The target is human trafficking protein particle complex subunit 6B, part of the TRAPP vesicle-trafficking complex. Its site is a mostly helical surface, with nonpolar side chains bordered by charged ones.

Target sequence: MADEALFLLLHNEMVSGVYKSAEQGEVENGRCITKLENMGFRVGQGLIERFTKDTARFKDELDIMKFICKDFWTTVFKKQIDNLRTNHQGIYVLQDNKFRLLTQMSAGKQYLEHASKYLAFTCGLIRGGLSNLGIKSIVTAEVSSMPACKFQVMIQKL

Starting binder, 76 residues: PSEGELKRMSKEERLKYKKKEKELKILEMMQRMMRKKPSRKIRLKLAIMQMMIGELLLDVTGNPEYVRNILRFLDN

Backbone model:
Amino acid sequence: MADEALFLLLHNEMVSGVYKSAEQGEVENGRCITKLENMGFRVGQGLIERFTKDTARFKDELDIMKFICKDFWTTVFKKQIDNLRTNHQGIYVLQDNKFRLLTQMSAGKQYLEHASKYLAFTCGLIRGGLSNLGIKSIVTAEVSSMPACKFQVMIQKL
Amino acid sequence: PSEGELKRMSKEERLKYKKKEKELKILEMMQRMMRKKPSRKIRLKLAIMQMMIGELLLDVTGNPEYVRNILRFLDN
């Protein structure tokens, strides 16, 4: 309970801090998104390192994605991904119908225009976690219907 | 810093100091939680938040070695 409130507070501080320091004439929204993704990437690497400390092994790529949807998501967000879809060719879509980092925002026109900044850290978490497991990926996100969102994970094959 | 040192700091320096102090207080609270030997799941969540605070401290201090040393100390 207290750890959940603190997690949300820290995430809000990260977003606020990144955008506060990016105050200039030509808004560098892309730079801010990238910075948040890089922060998430490093945290995601550290998290997976701790998850797999006891030499856990995964059968295949789908097994890894199921782990992200279940154990990883539950540890970070206290719920599982609601729906996992794949084209079986390296693209996965993770759907969260009530995403914790979006439910703490007030509804309104302005948060719809800026919702991507509240998803960027999580995109980084996924990418960083997969990277620690030896998987290169491109992760993008979009708001479906507030507070529902989707994370698209495109595995970059070797 | 003492109260006298705070008076001599610029407004910007005071804001950075207060933010750094806030983050360090949160880390101390998390240390106390870890000493209570919580479950693995709680320990993992605390580790996530410690790393998030590390990112915040790096932003404030600009000193990666300082942040690395603080996080290494807490990771035990």

All structures and binding effects here come from computation rather than measurement. Every change is made to the binder, and the residues it contacts belong to the target. Each trial is compared with the baseline, the best design so far.

## Trial 1

In binder helix 3, Lys45 pairs with target Glu4 and contacts Phe7 and Val76, while Glu55 pairs with Arg42 and touches Met14 and Met39. Which should bind more strongly, K45I/E55M or the baseline?

Prediction: The baseline, by far. The variant finds no reliable pose. Removing the salt bridges may explain this, though neither change is tested alone.

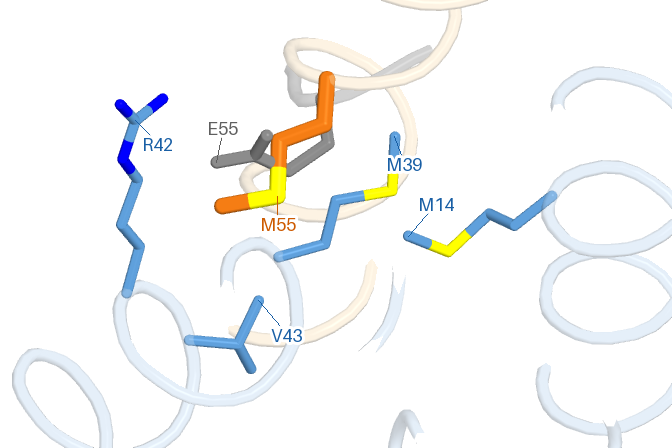
E55M, with the old side chain gray, the new one orange, and target Met14, Met39, Arg42 and Val43 blue. These views use one predicted model apiece and draw its polar contacts as dashes; the text follows the consensus of the predictions, so the two can differ.

## Trial 2

Binder Leu15, in helix 2, has no steady contact; Asp59, in helix 3, pairs with Lys35. Is L15W/D59L expected to increase affinity?

Prediction: Yes, slightly, and both changes are kept. Trp15 rests against Lys20, and Leu59 against Gly17 and Val18. The added packing may outweigh the lost charge pair.

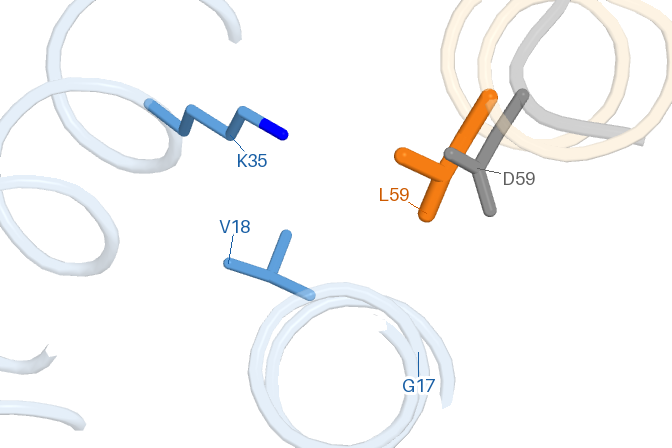
D59L beside target Gly17, Val18 and Lys35.

## Trial 3

Binder Arg40, in helix 3, hydrogen-bonds to the backbone of Phe51. What does R40E do to predicted binding?

Prediction: Nothing notable. Glu40 gives up that bond and sits near the similarly charged Asp54, suggesting a tolerant position.

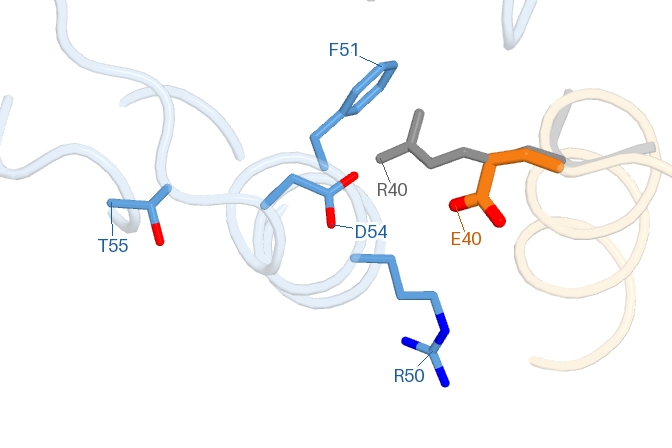
R40E near target Arg50, Phe51, Asp54 and Thr55.

## Trial 4

Binder Ile48, in helix 3, lies against Leu47 and Val76. Would I48L be expected to beat the baseline?

Prediction: Most likely, yes, and it is kept. Leu48 retains both contacts and adds Phe7. Branching farther from the backbone probably suits this nonpolar patch.

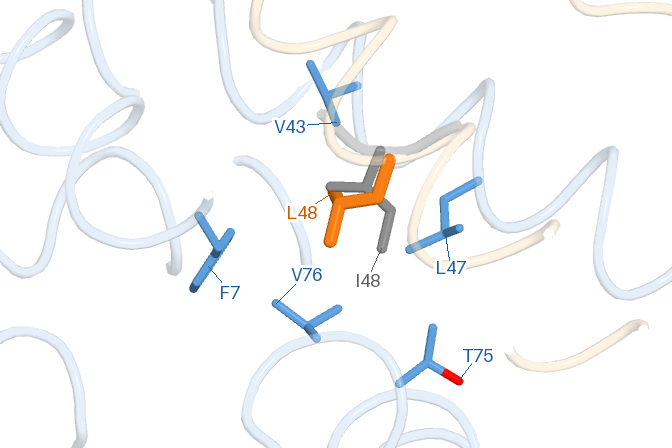
I48L among target Phe7, Leu47 and Val76.

## Trial 5

Binder Lys22, in helix 2, pairs with Glu13; Met49, in helix 3, touches Asp3, Leu6, Phe7 and Leu10. With K22R/M49R, is modelled binding tightened or loosened?

Prediction: Greatly loosened, with no dependable pose. K22R preserves charge, so the likelier cause is placing charged Arg49 against a largely hydrophobic patch, though the pair is not separated.

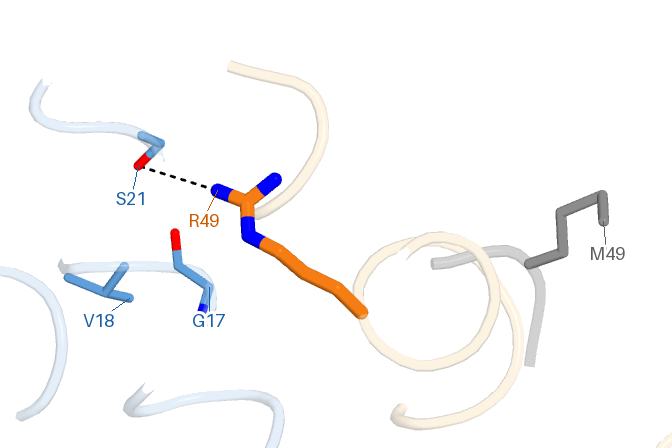
M49R, with the old binder laid over the new pose, near target Gly17, Val18 and Ser21.

## Trial 6

Binder Leu56, in helix 3, touches Leu10, Glu13 and Met14; Glu12 and Leu71 lack steady contacts. Does E12M/L56M/L71N leave computed binding unchanged?

Prediction: No, it probably goes down. Met12 and Asn71 find no steady partner, while Met56 meets Phe7, Leu10, His11, Met14 and Phe121. That is the pocket binder Met52 fills in the baseline, suggesting a shifted pose.

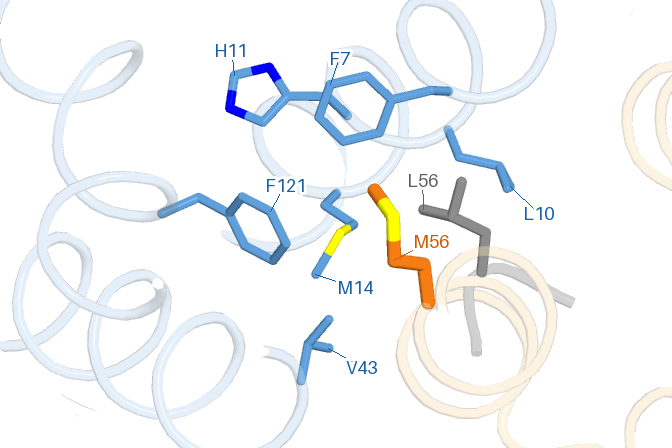
L56M, with the old binder laid over the new pose, among target Phe7, Leu10, His11, Met14 and Phe121.

## Trial 7

Binder Met30, in helix 2, touches Leu6. In helix 3, Ile42 has no steady partner and Leu56 meets Leu10, Glu13 and Met14. How does M30L/I42M/L56M rank against the baseline?

Prediction: The variant appears stronger and becomes the baseline. Leu30 only grazes Leu6, Met42 reaches Asp3, and Met56 keeps the leucine's neighbours. Packing may improve overall, but no single change can be credited.

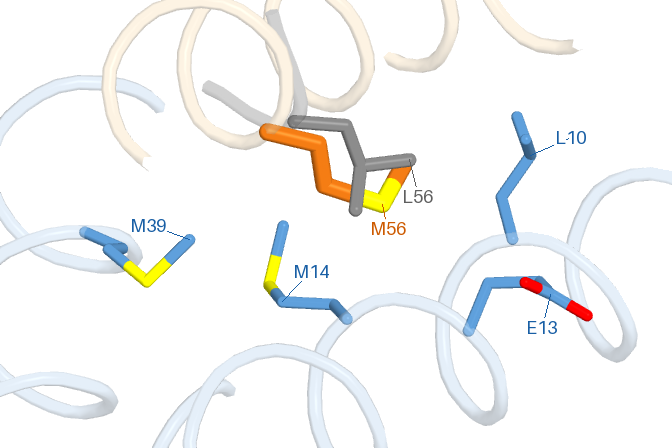
L56M beside target Leu10, Glu13, Met14 and Met39.

## Trial 8

Binder Lys45 pairs with Glu4, touches Phe7 and hydrogen-bonds to the Thr75 and Val76 backbone; Leu59 covers Gly17 and Val18. Is K45Q/L59T expected to raise affinity?

Prediction: No, it should stay level. Gln45 still bonds to Thr75, and Thr59 meets Lys35. The Glu4 salt bridge thus seems dispensable.

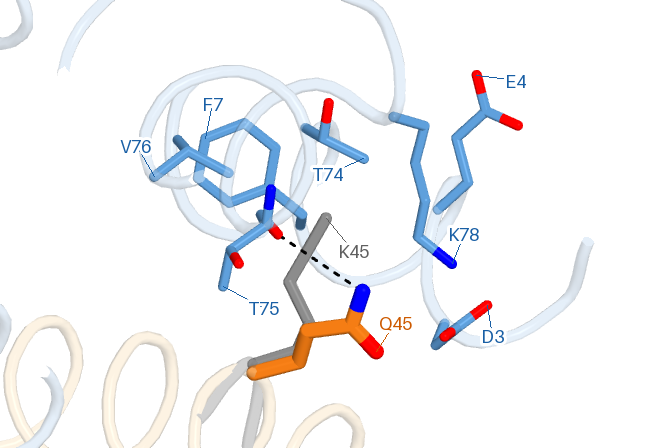
K45Q near target Glu4, Phe7, Thr75 and Val76.

## Trial 9

Binder Met51, in helix 3, spans Val43, Gly46 and Leu47. What does M51T do to modelled binding?

Prediction: It weakens binding slightly. Thr51 retains only Val43, probably because it is too short to cover the patch.

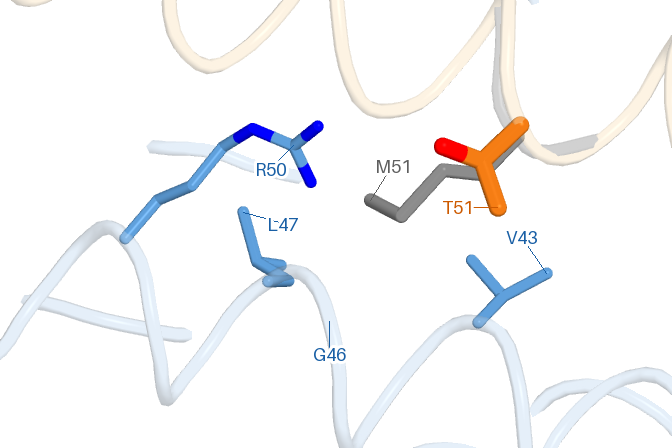
M51T beside target Val43, Gly46, Leu47 and Arg50.

## Trial 10

R40H replaces the binder arginine that bonds to the Phe51 backbone. If built, would this variant be expected to beat the baseline?

Prediction: Probably not; they would be even. His40 merely brushes Arg50, again suggesting that the hydrogen bond contributes little.

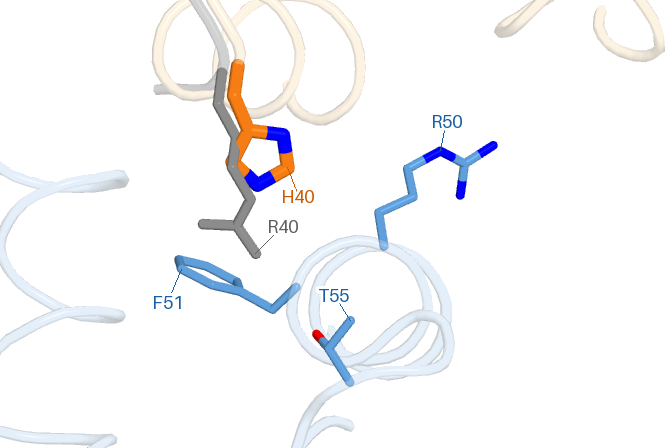
R40H near target Arg50, Phe51 and Thr55.

## Trial 11

Binder Lys19, in helix 2, forms a salt bridge with Glu13. Does K19N tighten or loosen computed binding?

Prediction: It looks slightly looser. Asn19 has no steady contact, and the salt bridges to target Glu4 and Arg50 also disappear, so the cost may not be purely local.

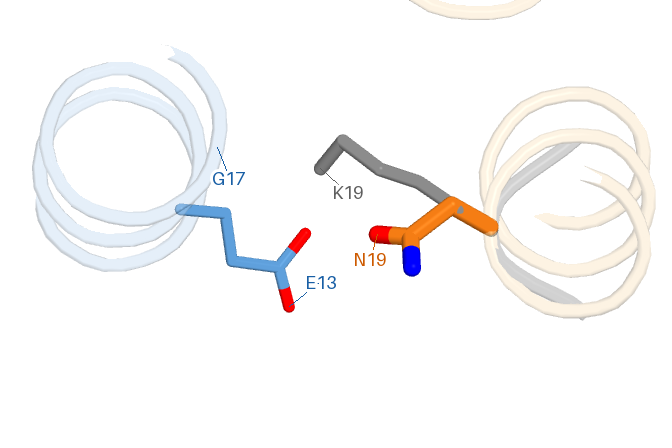
K19N near target Glu13 and Gly17.

## Trial 12

Binder Leu71, in helix 4, makes no lasting target contact. Does L71N alone leave predicted binding unchanged?

Prediction: No, binding goes up, and the change is kept. Asn71 only skims Arg50, while binder Leu30 settles against Leu6. These contacts do not readily explain the gain.

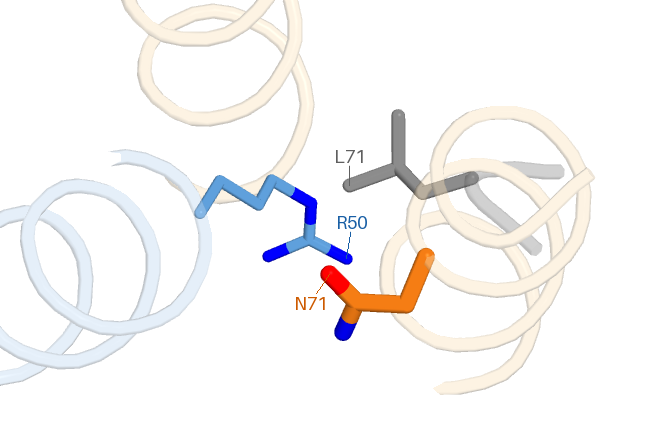
L71N, with the old binder laid over the new pose, near target Arg50.

## Trial 13

Binder Glu23, in helix 2, sits near the like charge of Glu13; Lys41, in helix 3, grazes Thr74 and Thr75. Which should bind more strongly, E23L/K41M or the baseline?

Prediction: Neither; they look equivalent. Leu23 brushes Leu10 and Met41 rests on Thr74, perhaps burying too little surface to matter.

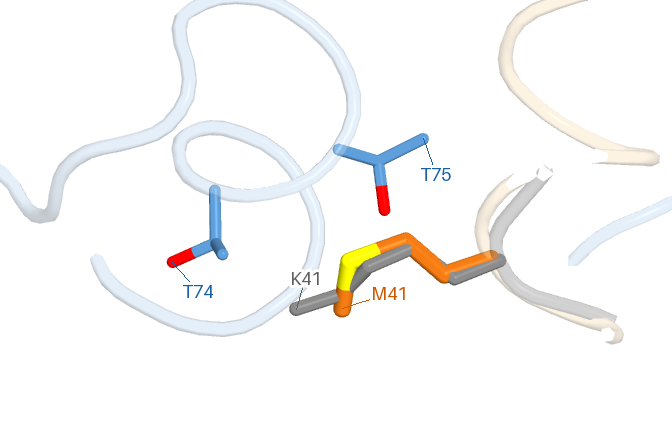
K41M beside target Thr74 and Thr75.

## Trial 14

Binder Lys7, in helix 1, has no steady contact; Lys19 bonds to Glu13, and Leu74, in helix 4, leans on Arg50. Is K7E/K19M/L74I expected to increase affinity?

Prediction: No; no difference is expected. Glu7 stays free, Met19 scarcely reaches Glu13, and Ile74 keeps Arg50. A charge at binder position 19 therefore seems inessential.

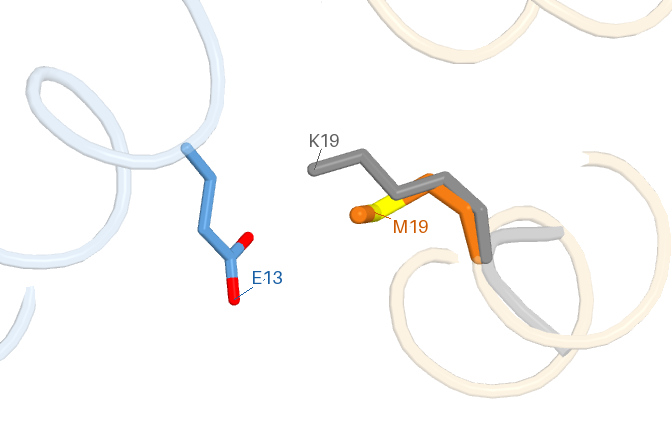
K19M beside target Glu13.

## Trial 15

Binder Glu23 still lies near negatively charged Glu13. What does E23L alone do to computed binding?

Prediction: Binding holds steady. Leu23 makes only glancing contact with Leu10, and any repulsion it relieves is probably mild.

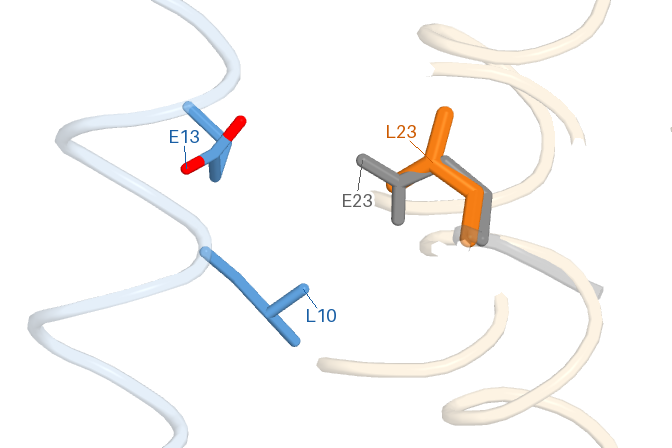
E23L near target Leu10 and Glu13.

## Trial 16

Binder Lys18, in helix 2, lacks a steady partner; Arg40 bonds to Phe51, and Lys41 grazes Thr74 and Thr75. Would K18E/R40K/K41E be expected to outdo the baseline?

Prediction: Probably not; they would tie. Glu18 stays free, Lys40 brushes Phe51 and Asp54, and Glu41 skims the same threonines. Such light contacts seem indifferent to charge.

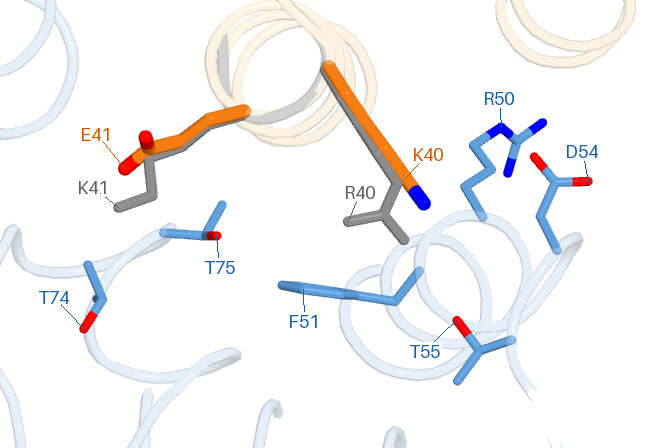
R40K/K41E near target Phe51, Asp54, Thr74 and Thr75.

## Trial 17

Binder Ala47, in helix 3, just reaches Arg50. With A47E, is modelled binding tightened or loosened?

Prediction: Seemingly neither. Glu47 lies against Arg50 without forming a salt bridge, which may be why the opposite charges bring no gain.

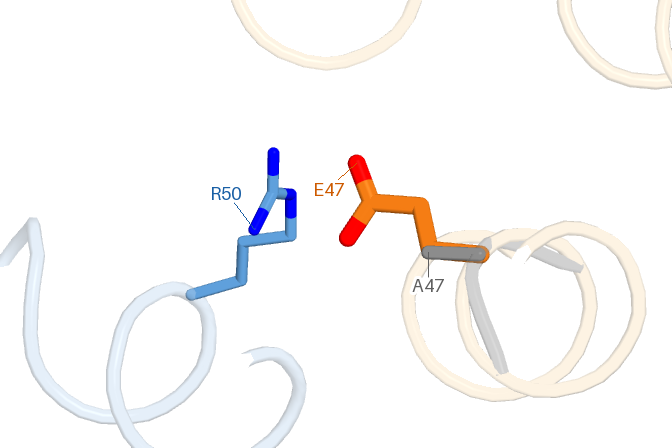
A47E beside target Arg50.

## Trial 18

Binder Met52, in helix 3, nestles among Phe7, Leu10, His11, Met14 and Phe121. Does M52H leave predicted binding unchanged?

Prediction: No, it falls sharply, and no trustworthy pose emerges. A rigid, polar ring probably cannot replace flexible methionine in this largely hydrophobic pocket.

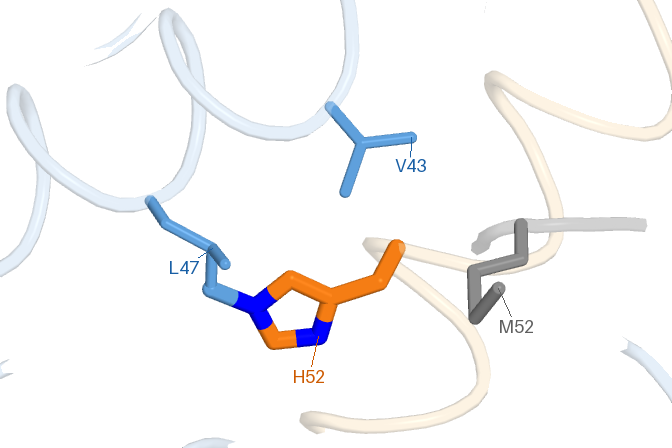
M52H, with the old binder laid over the new pose, near target Val43 and Leu47.

## What the target favors

The best design comes from trial 12 and carries L15W/M30L/I42M/I48L/L56M/D59L/L71N. It is predicted to bind far better than the start, with a confidently modelled interface.

Final sequence: PSEGELKRMSKEERWKYKKKEKELKILEMLQRMMRKKPSRKMRLKLALMQMMIGEMLLLVTGNPEYVRNINRFLDN

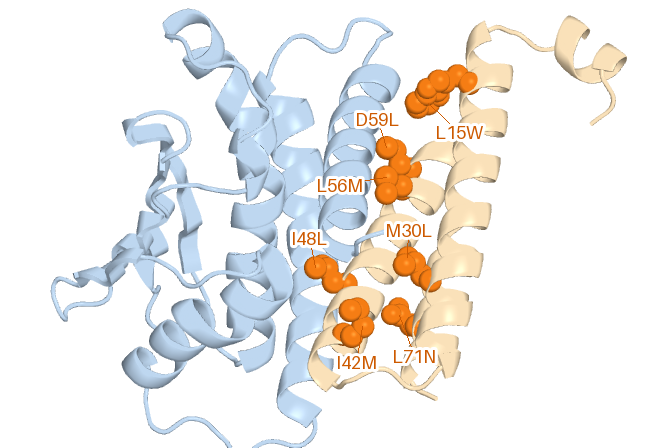
The final complex, with the target pale blue, the binder pale orange, and side chains that differ from the start as orange spheres.

The predictions favor a nonpolar face on binder helix 3: methionine at 52 in the pocket, leucine at 48 reaching target Phe7, and long hydrophobic side chains at 49, 51 and 56. Around it, the best design sets Glu55 against target Arg42 and a hydrogen-bond donor at 45 against the target backbone. Trp15 and Leu59 help slightly as a pair, and Asn71 helps for unclear reasons.

Binder positions 23, 40, 41 and 47 appear tolerant. The predictions argue against histidine at 52, shortening 51 to threonine and, mildly, asparagine at 19. On the evidence of paired changes, they also disfavor a charge at 49 and making both 45 and 55 nonpolar.